# Mutating a nanobody against the protease Prp

The starting design is a 115-residue nanobody (VHH) that sits with its CDR3 against a partly helical patch of the target, while CDR2 and part of the framework lie along a neighbouring strand and its flanking loops. The target is the ribosomal processing cysteine protease Prp from Tissierellia, possibly just one domain of it.

Target sequence: MTDIYIFKKKDLYYGFEMDGHADFSKENDILCASLSILSMNTPNSIEKICSIDSKDLNLEVRDGYLKMMIDIEKFDETKIRDIQTIIKTFEVGIISLKEVYNKYIEIYYKEV

Starting nanobody: QVQLQESGGGLVQPGGSLRLSCAASGSLSRYKGVGWYRQPPGKQREWVATIMNDGNTNYADSVKGRFAISRDNAKNTVYLQMNDLKPEDTAVYYCNAANFPRGSWGQGTQVTVSS

A model of the two together, with the target as the first chain:
Amino acid sequence: MTDIYIFKKKDLYYGFEMDGHADFSKENDILCASLSILSMNTPNSIEKICSIDSKDLNLEVRDGYLKMMIDIEKFDETKIRDIQTIIKTFEVGIISLKEVYNKYIEIYYKEV
Amino acid sequence: QVQLQESGGGLVQPGGSLRLSCAASGSLSRYKGVGWYRQPPGKQREWVATIMNDGNTNYADSVKGRFAISRDNAKNTVYLQMNDLKPEDTAVYYCNAANFPRGSWGQGTQVTVSS
Repeated sequence: MTDIYIFKKKDLYYGFEMDGHADFSKENDILCASLSILSMNTPNSIEKICSIDSKDLNLEVRDGYLKMMIDIEKFDETKIRDIQTIIKTFEVGIISLKEVYNKYIEIYYKEV
Repeated sequence: QVQLQESGGGLVQPGGSLRLSCAASGSLSRYKGVGWYRQPPGKQREWVATIMNDGNTNYADSVKGRFAISRDNAKNTVYLQMNDLKPEDTAVYYCNAANFPRGSWGQGTQVTVSS
């Protein structure tokens, strides 16, 4: 079971947290690879495409766990829009995976 | 490939202190940070602390205020200072070069807290 938390406030996306727990890699190699690229590509894309400093991503990375949290209000409207698009792209991908892997993925929304 | 070597484990009395070292040989450039985990006797391995490449540190609640993780980039070494040790801190301690979904593991060092 992989638990995915999407952080939002007033329809703005701030980040996400993915917790695959101790059994993340044991259940399905295709699912694990799909979740890994969808998740890690998000902070990597924000850093490279939006030119956001890695310190502003507030990343936490460990075995089976990834968290990104961005205080988007400190950036201009163009960067906020681009950050929103990238996080929403992650959300679209995760929802699509859940349709196939319904028993293995749970999605939660948290107000920040 | 990175190789991780833990050291500094041993036998210590309750309330004592120990400093663990994790020396890395090879490149850490593809990793996001370095962390410590522990496996108590007969239990699953559990996360203890992580230091990210930007210097940000995070701790498990059970060790906050007692343990401190730090890094010496010149020596390519990460430390875990363990203070006010308790019998429940007895475990094999593992160093981990952090990545998602999985990092790279050291071989572990035994810490035993016993009177």

All structures here are computational predictions, and the effects are calculated from their interfaces, not measured. Numbering runs sequentially along each chain and follows no antibody scheme. Target residues are labelled as such, and the rest belong to the binder.

In CDR3, F100 nestles among target M18, F24, S36, M40, G64, Y65 and L66. P101 rests against target F24, C32 and S36 and shares a main-chain hydrogen bond with target G64. R102 reaches target S25 and D63, and Y37, G103 and W105 also gather around that aspartate. Along the strand, K32, M52 and A98 meet target V61, W47 meets target R62, and N58 meets target E60. Further out, D54 lies against target K55.

Each round mutates the parent, meaning the best design so far, and is compared with it.

## CDR3 against the helical patch

Round 1 is P101I, and predicted affinity for the target is reduced. Isoleucine still touches target F24 and S36, but the proline's contact with target C32 and its main-chain hydrogen bond to target G64 are gone. R102 also leaves target S25. New salt bridges, from K32 to target E47 and from R102 to target D29, do not make up the difference. Proline's ring restricts the backbone, so it may hold the loop in the shape that the hydrogen bond needs. P101 stays.

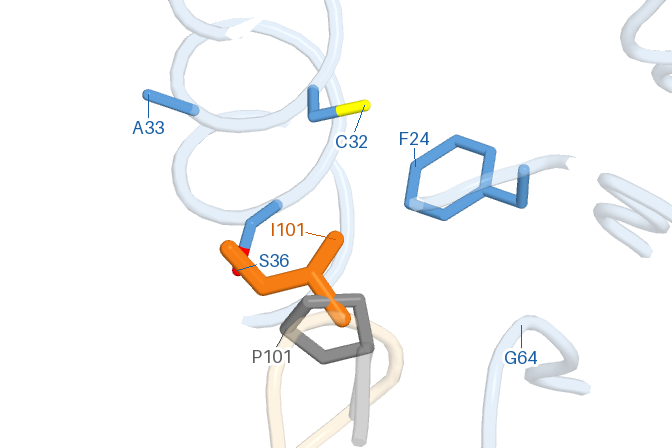
P101I beside target F24, C32, S36 and G64, with the old side chain in gray, the new one in orange and target residues in blue. These views use one predicted model apiece and draw its polar contacts as dashes; a bond that most other predictions lack is treated as absent in the text.

Round 2 combines F100R and P101V, and for this variant binding probably deteriorates sharply. The prediction no longer settles on a reliable placement, so there are no new contacts to inspect. Arginine brings a charge to a largely nonpolar site, and valine removes the proline's constraint next door. Either could be damaging, and this round cannot separate them.

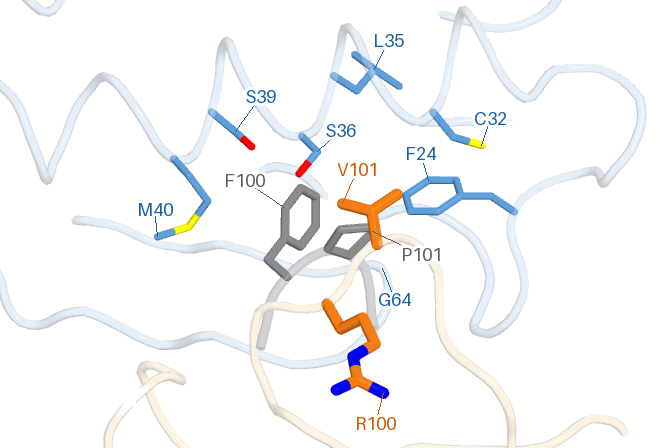
F100R and P101V with target F24, C32, S36, M40 and G64.

Round 3 gives the F100Y variant, a keeper that is predicted to bind the target better. Tyrosine retains the contacts with target M18, M40, G64, Y65 and L66, trades target F24 for L35 and S39, and hydrogen bonds through its backbone to target S36. Nearby, R102 moves from target S25 to F24, and G103 loses its bond to target D63 while Y37 settles against that residue.

It is tempting to credit a bond from the new hydroxyl, but none is seen. A more likely reading is that the slightly longer aromatic side chain seats the loop better. F100Y is carried forward.

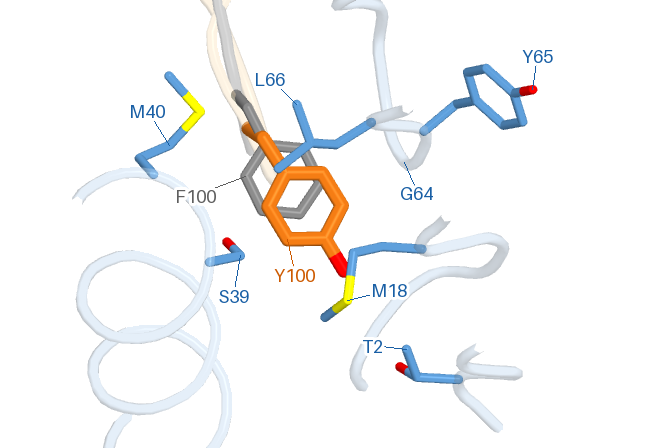
F100Y among target M18, S39, M40, G64, Y65 and L66.

In round 4, P101V in the new parent is expected to lower affinity greatly. Valine touches only target S36, giving up target C32 and the main-chain bond to target G64. Y100 also loses target M18, and A98 slips from target V61 to R62. Both branched replacements have now lost the same hydrogen bond, which suggests that a nonpolar side chain cannot stand in for proline's geometry.

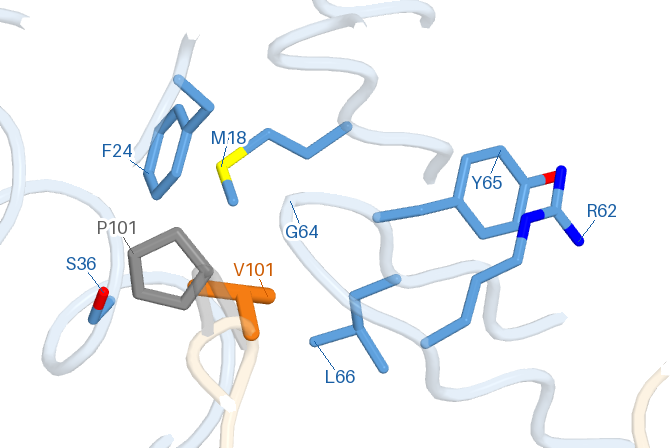
P101V with target M18, F24, S36, R62 and G64.

Round 5 is R102N, which is expected to leave the strength of the complex about unchanged. The arginine leans on target F24, whereas asparagine hydrogen bonds to target D63. One modest interaction seems to replace another, so the positive charge looks dispensable. With nothing gained, the parent keeps R102.

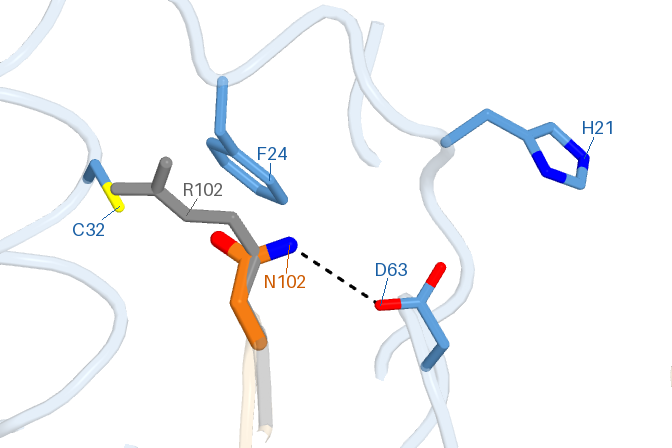
R102N near target H21, F24, C32 and D63.

Round 6 tries R102W, and the computed verdict is an impaired binder. Tryptophan contacts target C32 in place of F24. A big aromatic might look like a natural partner for that phenylalanine, but the two do not pair up. The rigid ring may be harder to accommodate here than either polar side chain.

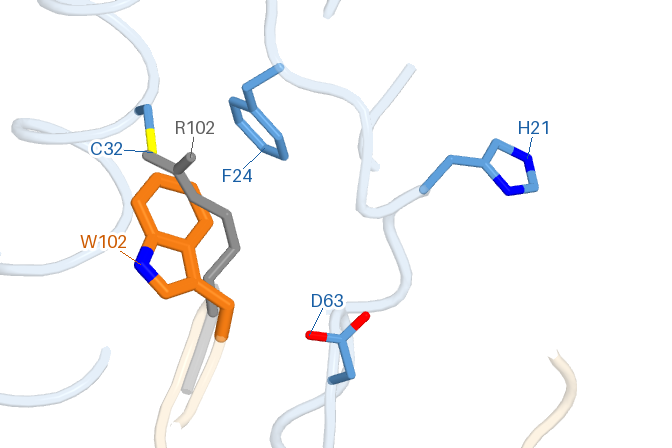
R102W near target H21, F24, C32 and D63.

## The aromatic site and the residues facing target V61

Round 7 pairs T50F with Y100D, and predicted affinity is greatly reduced. In the parent, T50 only grazes target V61 and R62, while Y100 is extensively engaged. The variant has no dependable docked arrangement. Aspartate removes the aromatic surface and would be costly to bury beside the target's methionines, and phenylalanine at 50 could crowd the strand. The blame cannot be assigned to either alone.

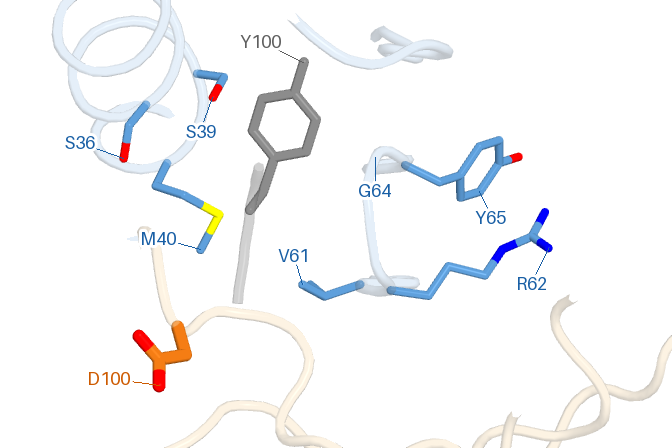
Y100D, with the variant laid onto the parent's pose, beside target S36, S39, M40, G64 and Y65.

Round 8 brings K32F with Y100F, and modelled binding deteriorates badly. F32 keeps target M40 and V61 and adds target P43, L59 and L66, but lacks the lysine's hydrogen bond to target N44. F100 remains in the aromatic site, with its backbone bond to target S36. CDR2 rearranges, so that M52 and N58 leave target E60 and D54 shifts from target K55 to S54.

Undoing round 3 presumably costs something, and the bulk at 32 may displace CDR2. Touching more target residues evidently does not guarantee a better prediction.

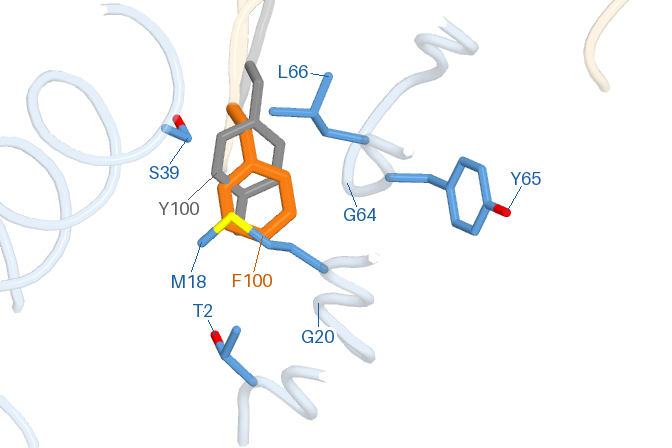
Y100F among target T2, M18, S39, G64, Y65 and L66.

## Along the target strand and its loops

Round 9 is N56Q: no predicted gain, no predicted loss. N56 only brushes target L59, and glutamine makes a similarly faint contact with the target's N58. R102 comes off target F24 at no evident cost. Position 56 seems too peripheral for an extra methylene to matter, and the parent stays as it is.

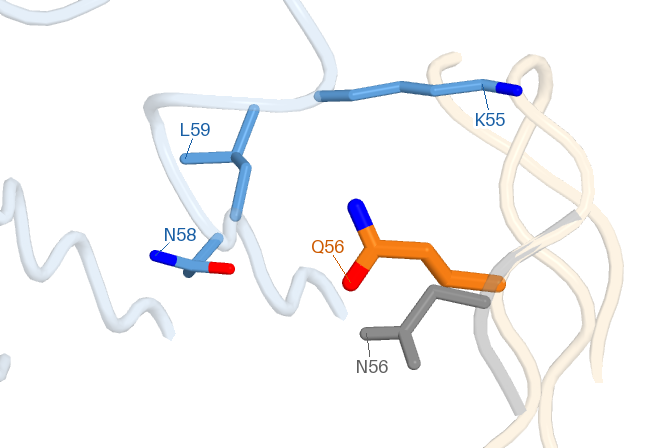
N56Q near target K55, N58 and L59.

In round 10, A98Y is expected to lower affinity by a wide margin. Alanine sits against target V61. Tyrosine extends to target R62 and D63 as well, but the whole nanobody shifts: M52 loses target E60, D54 loses target K55, and Y100 loses target M18. The inference is that alanine's small size lets both loops sit close to the target, and a large ring pushes them out of position.

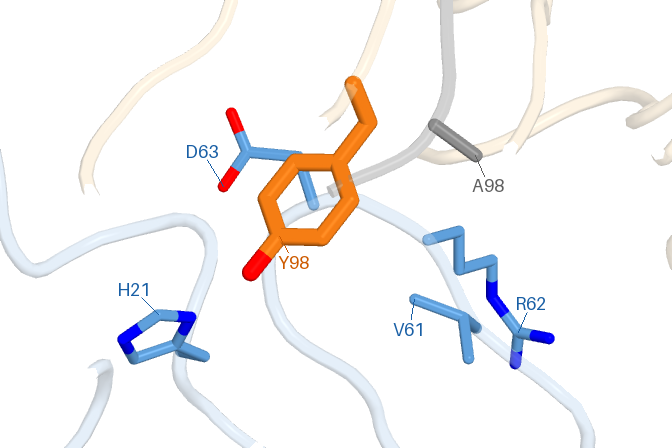
A98Y with target H21, V61, R62 and D63.

Round 11 is N56L, which is expected to leave the complex about as stable as before. Leucine skims target L59 just as asparagine does, and R102 again lets go of target F24. Polar and nonpolar side chains thus fare alike at this edge. The parent keeps N56.

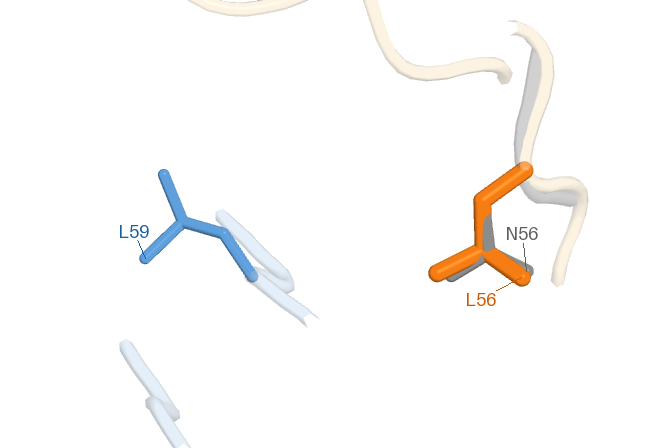
N56L beside target L59.

Round 12 tries G103P, and the computed verdict is a severely impaired binder. Glycine has only a glancing contact with target D63, and proline has no consistent contact at all. The more telling changes lie elsewhere: Y100 still touches target S36 but loses its backbone bond there and its contact with target S39, and M52 leaves target E60. Glycine probably permits a loop conformation that proline cannot adopt, so it can matter while contributing almost no surface.

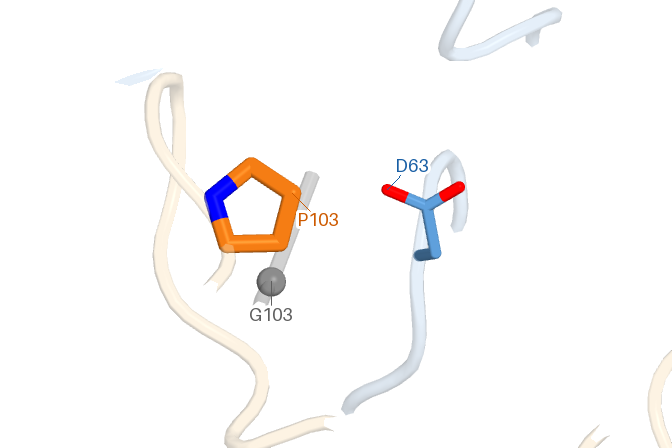
G103P beside target D63.

Round 13 makes N58D in the binder, and predicted affinity is reduced. Asparagine lies against target E60, and aspartate puts a negative charge close to that same carboxylate. M52 loses its contact with the glutamate too. Since asparagine and aspartate are nearly the same shape, charge repulsion is the natural explanation.

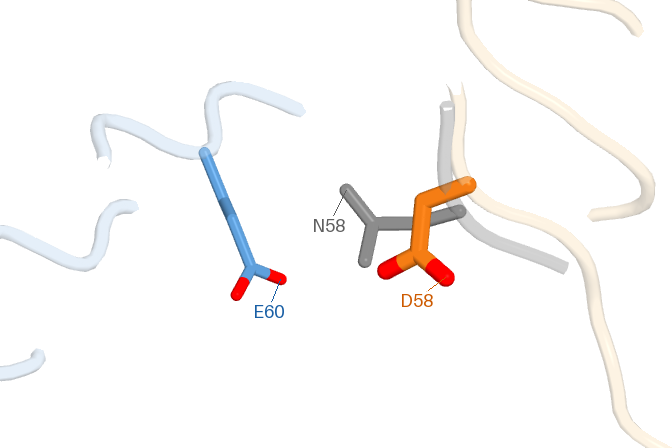
Binder N58D beside target E60.

Round 14 is R102P, and for this variant predicted binding deteriorates steeply. Proline contacts target D63 instead of F24, while K32 loses target V61, M52 loses target E60 and Y100 loses target S39. Asparagine also gave up the phenylalanine contact without harm, so the likelier problem is the constraint on the backbone. Proline suits position 101, but neither of the next two.

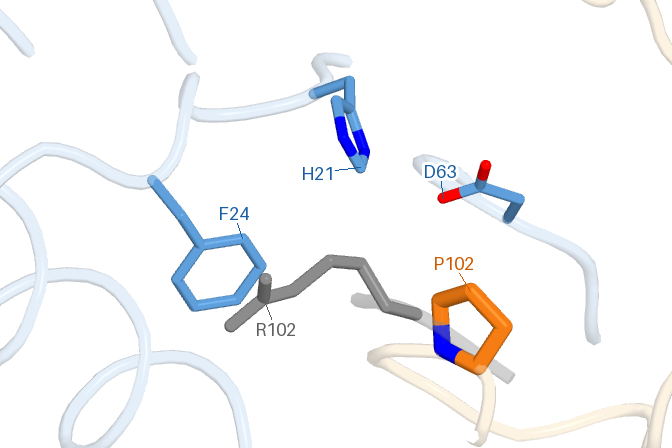
R102P with target H21, F24 and D63.

Round 15 gives T50V, a variant to drop because it is predicted to bind worse. Threonine lightly touches target V61 and R62, and valine only V61. Meanwhile Y100 gains packing against target S36, and G103 regains its backbone bond to target D63. These contacts do not explain why exchanging a hydroxyl for a methyl group hurts.

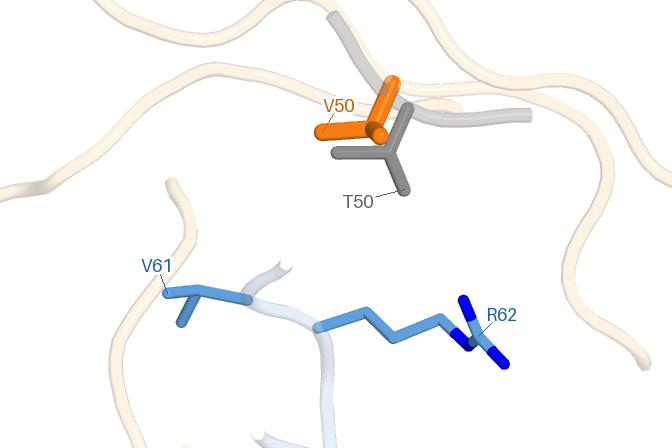
T50V near target V61 and R62.

In round 16, N56L together with N58Y in the binder is expected to raise affinity. Y58 keeps the contact with target E60, extends over target L59 and hydrogen bonds to that leucine's backbone. M52 also picks up target L59, while P101 loses target S36. L56 remains marginal, brushing target K55, N58 and L59.

Because N56L alone was neutral on the same parent, N58Y probably supplies the gain, although cooperation between them is not excluded. Tyrosine offers reach, a flat surface and hydrogen bonding without a negative charge. Both mutations are carried forward.

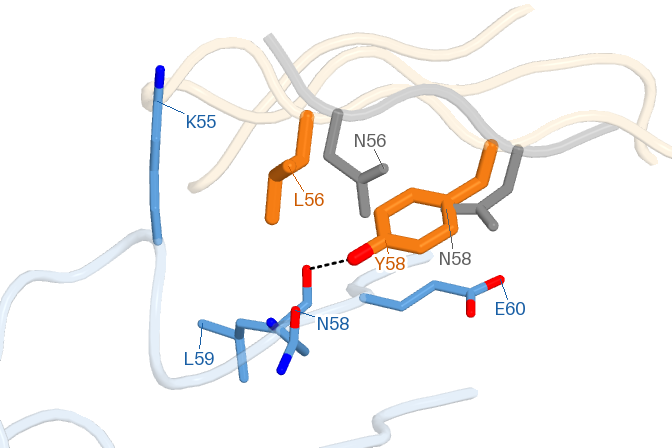
Binder N56L and N58Y with target K55, N58, L59 and E60.

Round 17 combines Y58D and Y100F, which are expected to weaken the complex greatly. D58 loses the packing and hydrogen bond with target L59 and sets a like charge against target E60. M52 leaves target L59 as well. F100 still fills the aromatic site, but without the backbone bond to target S36. The result fits rounds 3 and 13, though each mutation's share is unknown.

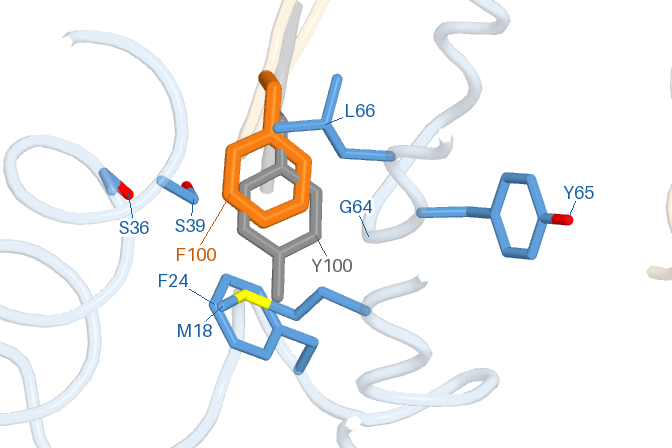
Y100F among target M18, F24, S36, G64, Y65 and L66.

Round 18 pairs K32V with A98L, and the computed verdict is a heavily impaired binder. Both parent residues touch target V61, and K32 also contacts target M40 and hydrogen bonds to target N44. No trustworthy pose emerges for the variant. Valine's side chain cannot make that bond, and leucine may crowd position 98 as tyrosine seemed to, but neither mutation is tested alone.

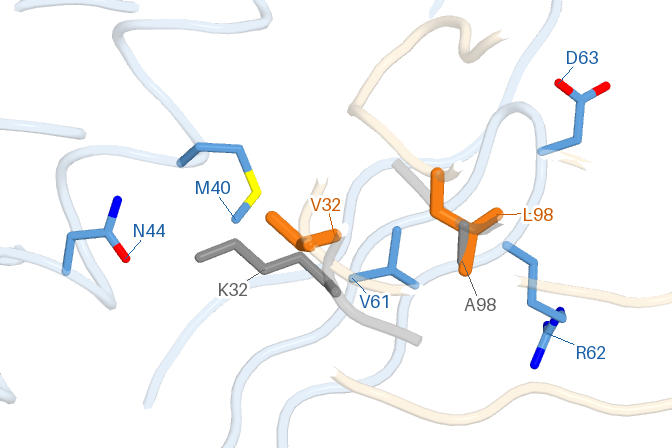
K32V and A98L with target M40, N44, V61, R62 and D63.

Round 19 is Y58H, and predicted affinity is reduced. Histidine touches target E60 and hydrogen bonds to it, but loses both the packing and the backbone bond with target L59. This suggests that tyrosine's advantage lies in reaching the leucine, and that a smaller ring bonded to the glutamate does not replace it.

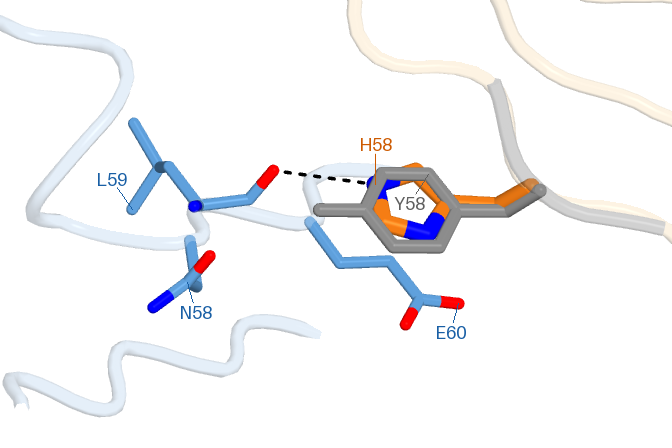
Binder Y58H near target N58, L59 and E60.

## The interface as a whole

The best design is the one from round 16, carrying N56L, N58Y and F100Y. It is predicted to bind far better than the starting nanobody, with moderate confidence in the modelled interface.

Final nanobody: QVQLQESGGGLVQPGGSLRLSCAASGSLSRYKGVGWYRQPPGKQREWVATIMNDGLTYYADSVKGRFAISRDNAKNTVYLQMNDLKPEDTAVYYCNAANYPRGSWGQGTQVTVSS

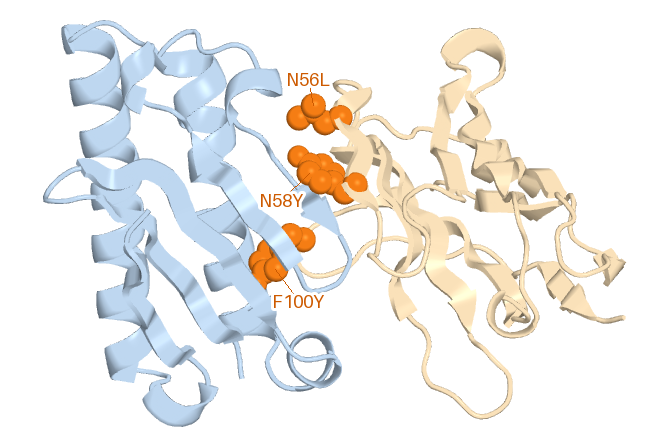
The whole final complex, with the target in pale blue, the binder in pale orange and the side chains that differ from the start as orange spheres.

The predictions favor a binder that grips both the helical patch and the strand. At the patch, they prefer an aromatic at 100, tyrosine over phenylalanine, lying among target M18, M40 and G64 to L66. Beside it they want proline at 101, against target F24 and C32 and with its backbone bonded to target G64. At the strand, they prefer tyrosine at 58, spanning target L59 and E60 alongside M52.

Between these sites, the favored arrangement keeps a small alanine at 98, threonine at 50, and lysine at 32 bonded to target N44, although K32 was only ever changed along with another residue. Y37, W47 and W105 cover target R62 and D63, and like M52 and D54 they were never varied. There is some freedom at 56, which accepts glutamine or leucine, and at 102, which accepts asparagine.

The predictions argue against an acidic residue facing target E60, bulk at 98, tryptophan at 102, branched replacements for P101, and proline at 102 or 103. Charge at 100 also looks unfavorable, on the evidence of double mutants. Extra contacts at one position are a poor trade when they pull CDR2 off the strand or disturb the seating of Y100.